Designing a minibinder against shikimate dehydrogenase

The target is shikimate dehydrogenase.

Target sequence: MDVSGKTKIIGLFGFPVEHTLSPAMHNAAFKAMGLDMRYLPFKVSPQDLPHAVRAIRALNLTGVNVTVPHKEKVISLLDEVDKEAQFIGAVNTIVNKDGKLTGYNTDGRGFMQSLSEAGIQVCGKKILIIGAGGASRAISYYLS

Starting binder sequence: PSEEMRQRGKAGIAEMKVILKVMQENGFPGAEEAVEIQNPLMAELEALLDDENSSDEEIMDQIYELFQALFEQLVKAKKQDPNFAFIPLP

Modelled complex:
Amino acid sequence: MDVSGKTKIIGLFGFPVEHTLSPAMHNAAFKAMGLDMRYLPFKVSPQDLPHAVRAIRALNLTGVNVTVPHKEKVISLLDEVDKEAQFIGAVNTIVNKDGKLTGYNTDGRGFMQSLSEAGIQVCGKKILIIGAGGASRAISYYLS
Amino acid sequence: PSEEMRQRGKAGIAEMKVILKVMQENGFPGAEEAVEIQNPLMAELEALLDDENSSDEEIMDQIYELFQALFEQLVKAKKQDPNFAFIPLP
């Protein structure tokens, strides 16, 4: 699919970001899943992080992944932070829903429980999680 | 190829090997098929990394091919097994 005005944009905020495989991985996933989405890395200095977070709303980005060095500092810039991310003290994922920015941490062991509590069906499934940013993992998830 | 792209190519192979190992060890649907598809693709990437005349573009294109083939197989497996799901995460 070609990029258009309807294409949803997912960002990556990091400093640096030049060496990441995340764009290749996520854009391949979007294409294979038939999603009209693009994943773009953004080199965001620590000084510019508050500006970049405000831009998520201004540019109507669908979401943003957050990596080194911003995972902790970004918390104070968000509207809400998921309880697991709050407990960890770090956010690696920001979701923009109608201008409301909510932070999550998908690296935590409790992430699958957070999905279940949000109504996402994970019970009784074998789930492969394919990590970006140099860490790949797979898990099986079963409710006891 | 540049040292940066060599490192990206090596990282792509390493990441794919981890994914395939996890798929096999946990009995994910399509694991054997994914290994069969990925082995020649990874071998091609290794050949590009060993070839001093390879361009950065050729290496990056092959990295993308590895991930594209992986996700195409996962989409296929998801359609065939209602108890399987996959989630690309950061």

All structures and binding outcomes here are computed, not measured, and may be mistaken.

1. Would the Q68M mutant be expected to bind less well than the starting binder? Result: Yes, far less well. Binder Gln68, in helix 3, rests against target Lys31, and with methionine there is no reliable model of the complex. A polar side chain probably suits this charged neighbor better.

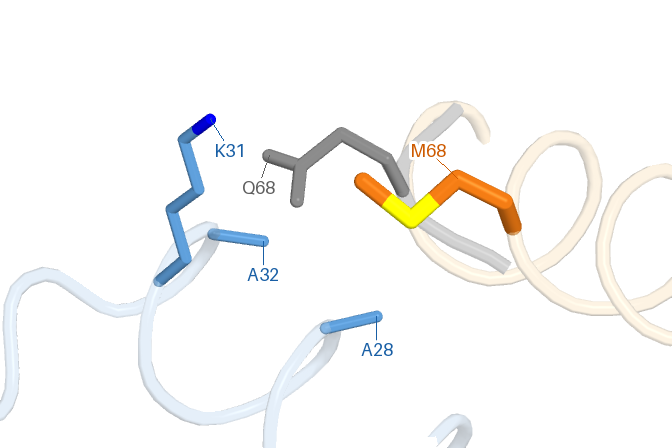
Q68M beside target Ala28, Lys31 and Ala32, with the old side chain gray, the new one orange and target residues blue. Dashes in these pictures mark polar contacts in a single prediction; some don't hold up in repeat predictions, and the text doesn't count them.

2. Is the binder predicted to be worse after L74F? Result: Yes, much worse. Binder Leu74, in helix 3, touches Leu128 on a target strand. The mutant finds no convincing placement, perhaps because a rigid ring fits poorly here.

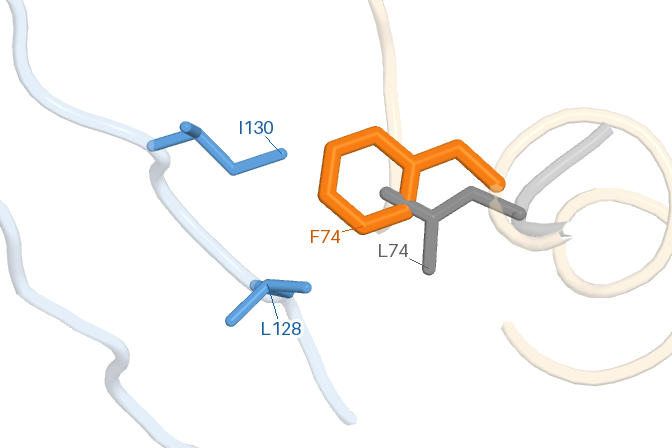
L74F overlaid on the parent's pose, near target Leu128 and Ile130.

3. Does A85E make the binder stick better in the model? Result: Yes, predicted binding improves. Alanine and glutamate make the same backbone hydrogen bonds from the binder's strand to target Lys126 and Leu128, so the contacts do not explain the gain. Attraction to nearby target lysines is one possibility. This mutant becomes the parent sequence, the basis for further replacements.

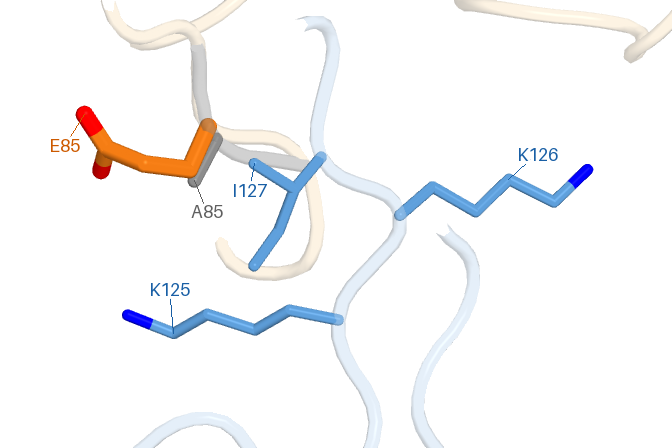
A85E beside target Lys125, Lys126 and Ile127.

4. Is F71I predicted to be affinity-enhancing, affinity-reducing or neutral? Result: Strongly affinity-reducing. From helix 3, binder Phe71 bridges Met25, Ala28 and Ala29 on a target helix and Ile130 on a target strand. Isoleucine yields no dependable complex, probably because it cannot span that hydrophobic space.

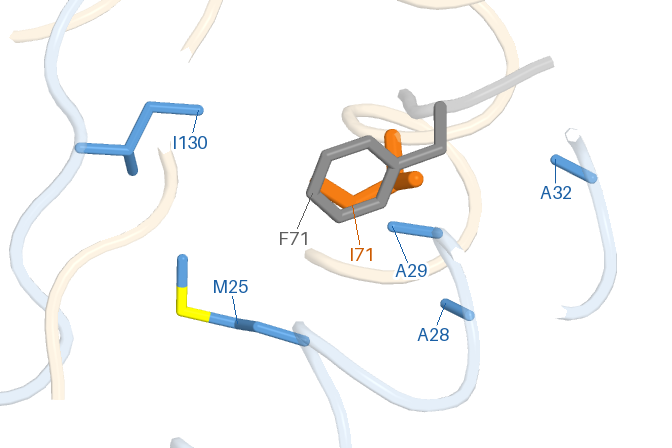
F71I among target Met25, Ala28, Ala29, Ala32 and Ile130.

5. Does L74M push predicted affinity up or down? Result: Sharply down. Binder Leu74 lies against target Leu128, whereas the methionine mutant cannot be placed with confidence. Both side chains are hydrophobic, and the contacts offer no clear explanation.

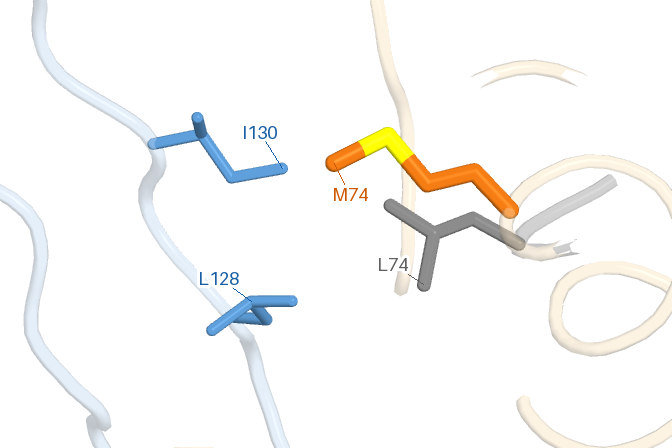
L74M superimposed on the parent's pose, near target Leu128 and Ile130.

6. Does F71Y improve the computed affinity? Result: No, it drops steeply. Binder Tyr71 retains target Ala28, Ala29 and Ile130 but loses Met25, while binder Phe67 loses target Ala24. The added hydroxyl may be unwelcome in this nonpolar space. Together with F71I, this suggests a need for both phenylalanine's shape and its hydrophobicity.

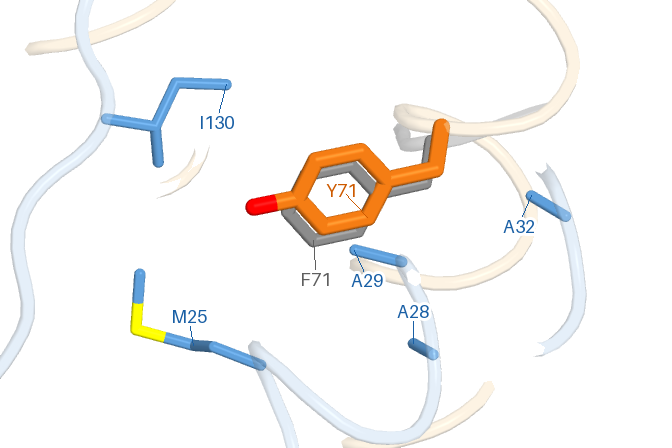
F71Y among target Met25, Ala28, Ala29, Ala32 and Ile130.

7. Would Q68E+P88V+L89G be expected to bind less well than the parent sequence? Result: No, it is predicted to bind better. Where glutamine merely touched target Lys31, binder Glu68 forms a salt bridge, and it also meets target Ala28. At the end of the binder's strand, Val88 contacts target His26 in place of proline's contact with Ala29.

Binder Gly89 gives up leucine's packing against target Thr106, Phe111 and Ile129, but keeps the backbone bond to Ile130 and adds one to His26. Binder Phe67 loses target Ala24. Charge pairing and a more flexible tail may both help, though no replacement can be credited alone. All three enter the parent sequence.

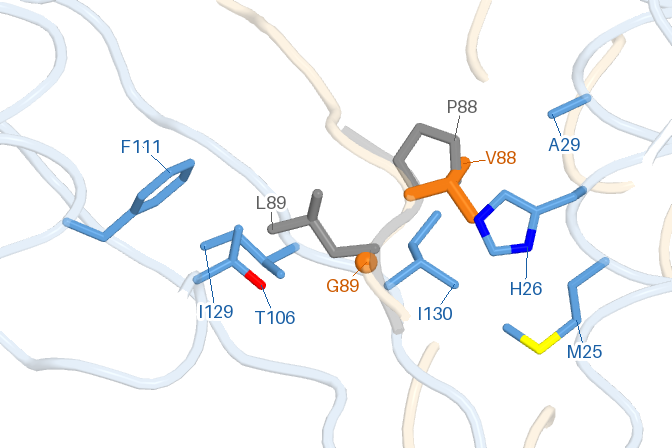
P88V and L89G with target Met25, His26, Ala29, Thr106, Phe111, Ile129 and Ile130.

8. Is the binder predicted to be worse after V18S+F28L+L74K? Result: Yes, by a wide margin, with no credible bound structure. In the parent sequence, helix 1 residue Val18 only grazes target Gly134 and Ser136, loop residue Phe28 covers target Lys126, Ile127, Leu128 and Ala138, and Leu74 meets target Leu128. Losing the ring or burying a charge could be responsible, but the effects cannot be separated.

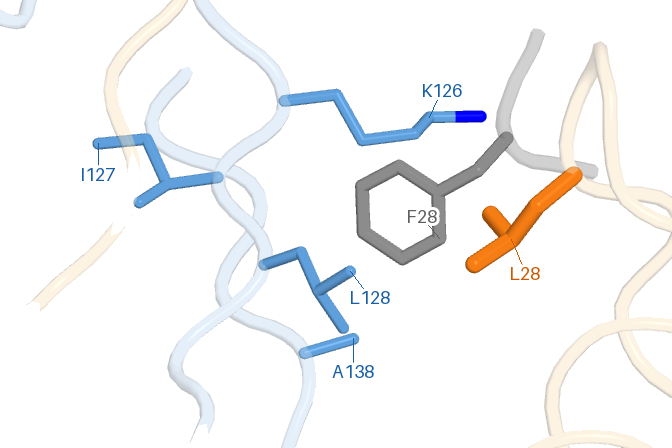
F28L overlaid on the parent's pose, with target Lys126, Ile127, Leu128 and Ala138.

9. Does G12L make the binder stick better in the model? Result: Yes, predicted binding improves. Binder Gly12, in helix 1, hardly reaches target Leu21, while leucine settles against it. Binder Arg8 moves its hydrogen bond from the backbone of target Glu18 to that of His19 and gains packing with His19 and Leu21. Binder Glu15 loses target Ala132 and Gly133. Leucine plausibly fills a hydrophobic gap and steadies the helix, and it joins the parent sequence.

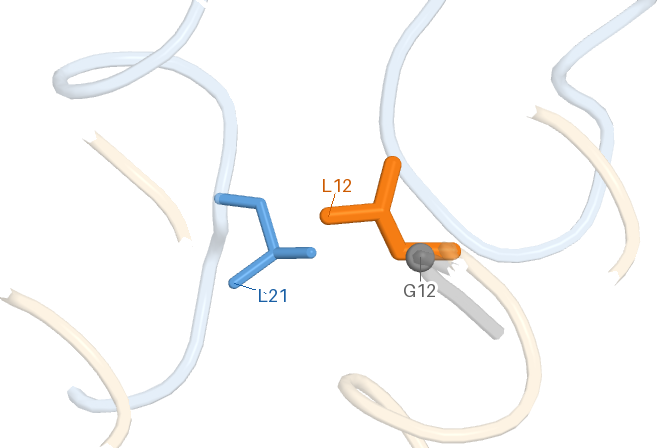
G12L beside target Leu21, with the old binder laid onto the new pose.

10. Is I19F+P40E+L49M predicted to be affinity-enhancing, affinity-reducing or neutral? Result: Affinity-reducing. In helix 1, binder Phe19 adds target Leu128 and Tyr141 to isoleucine's contact with Ile130, and binder Val22 also gains Tyr141. However, binder Glu15 trades target Ser136 for Ala138, and binder Arg8 loses target Leu21. Positions 40 and 49, in binder helix 2, make no lasting target contact before or after. The larger ring may displace helix 1, although it is not tested alone.

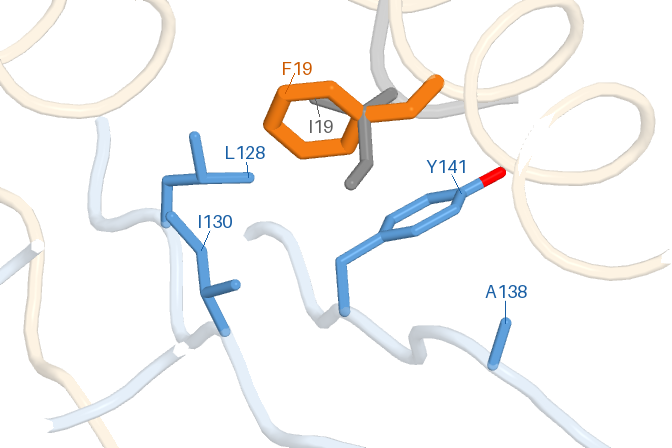
I19F among target Leu128, Ile130, Ala138 and Tyr141.

11. Does P40E alone push predicted affinity up or down? Result: Neither direction, it seems. Neither proline nor glutamate steadily contacts the target, though binder Phe84 gains a contact with target Lys126. This points toward I19F or L49M as the source of the previous loss. The parent sequence keeps Pro40.

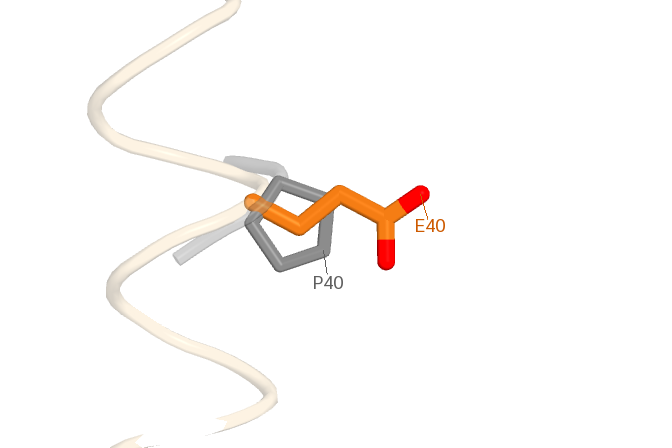
P40E, with no target residue close enough to be drawn.

12. Does I87V improve the computed affinity? Result: No, it holds about steady. On the binder's strand, valine exchanges isoleucine's contacts with target Phe111 and Ile127 for one with Leu115. The backbone bonds to target Leu128 and Ile130 persist, probably because both branched side chains suit a strand. Ile87 stays.

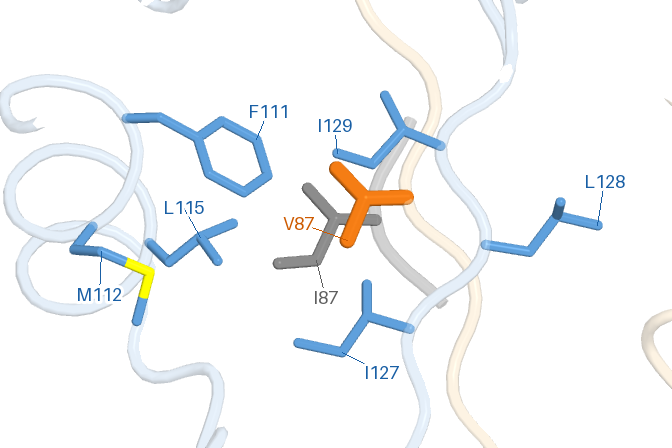
I87V with target Phe111, Met112, Leu115, Ile127, Leu128 and Ile129.

13. Would F67A+E68D+I87V be expected to bind less well than the parent sequence? Result: Yes, far less well, and no trustworthy complex emerges. Since I87V alone is tolerated, suspicion falls on helix 3. Alanine removes the binder ring that covers target Ala24 and Met25, and aspartate may be too short to pair with target Lys31.

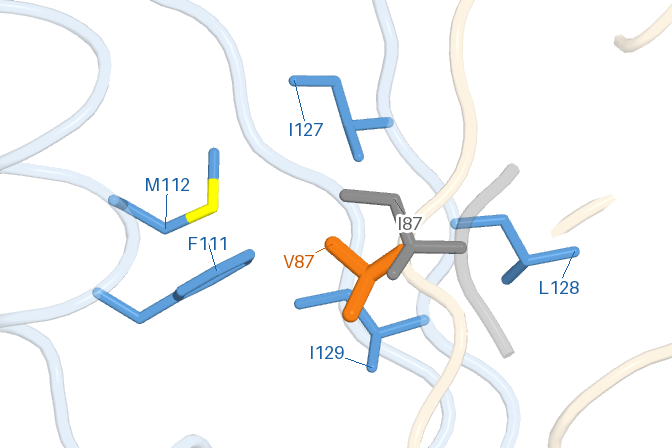
I87V superimposed on the parent's pose, with target Phe111, Met112, Ile127, Leu128 and Ile129.

14. Is the binder predicted to be worse after A77I? Result: No, it binds about the same in the model. This helix 3 position has no persistent target contact with either side chain. Binder Ile19 and Phe28 pick up target Leu128 and Ile127, respectively, without evident benefit. The parent sequence is unchanged.

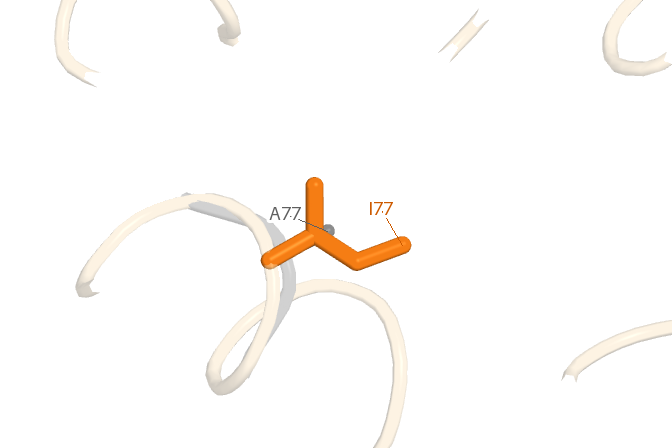
A77I, with no target residue near enough to show.

15. Does L74M make the present parent sequence stick better in the model? Result: No, predicted binding stays roughly where it was, and Leu74 is retained. Methionine preserves leucine's contacts with target Leu128 and Ile130. Binder Gly27 gains a hydrogen bond to target Lys126, while binder Glu15 loses target Ser136. The contrast with mutant 5 suggests that the replacements adopted since then make the interface more forgiving.

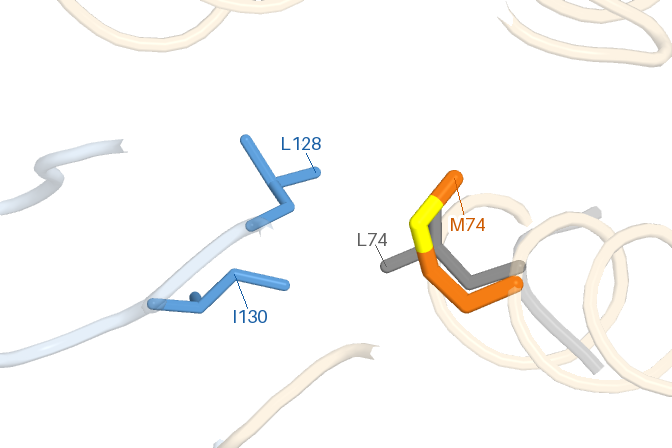
L74M beside target Leu128 and Ile130.

16. Is E15D+F67S+F71L predicted to be affinity-enhancing, affinity-reducing or neutral? Result: Strongly affinity-reducing, leaving no reliable bound model. Aspartate shortens the binder side chain that hydrogen-bonds to target Ser136, while the other replacements remove both helix 3 rings that touch target Met25. Lost hydrophobic packing is a likely cause, in keeping with F71I, but the individual contributions are unknown.

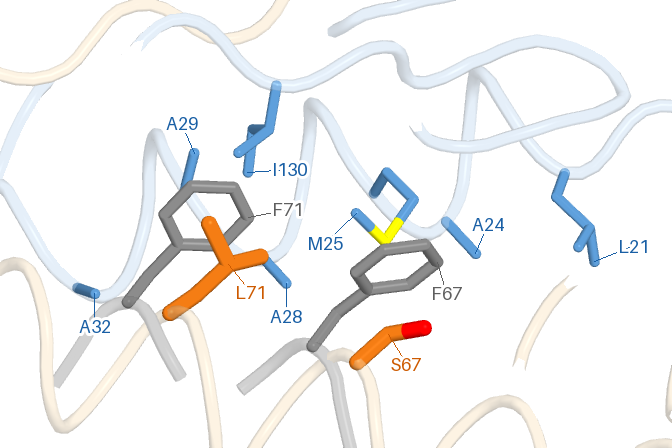
F67S and F71L with target Leu21, Ala24, Met25, Ala28, Ala29, Ala32 and Ile130.

The best design is mutant 9, carrying G12L+Q68E+A85E+P88V+L89G. It is predicted to bind far better than the starting binder, with a confidently modelled interface.

Final binder sequence: PSEEMRQRGKALIAEMKVILKVMQENGFPGAEEAVEIQNPLMAELEALLDDENSSDEEIMDQIYELFEALFEQLVKAKKQDPNFEFIVGP

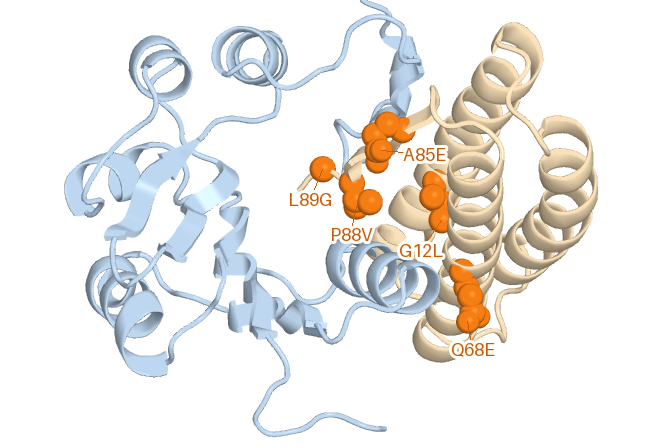
The final complex, with the target pale blue, the binder pale orange and side chains that differ from the start shown as orange spheres.

For this target, the predictions favor a closely fitted hydrophobic core: binder Phe71 between target Met25 and Ile130, flanked by Phe67, with binder Leu74 and Phe28 against target Leu128 and binder Leu12 against target Leu21. Alongside it, the binder's backbone at positions 83, 85, 87 and 89 pairs with target Lys126, Leu128 and Ile130. Glutamate is favored at binder position 85, and isoleucine or valine serves at 87. Binder Glu68, facing target Lys31, is favored in combination with Val88 and Gly89.

The predictions argue against isoleucine or tyrosine at binder position 71, methionine at 68 and phenylalanine at 74, while methionine at 74 depends on the surrounding sequence. Shrinking binder Phe28 or Phe67 and enlarging Ile19 also look risky, though that evidence comes only from combined replacements.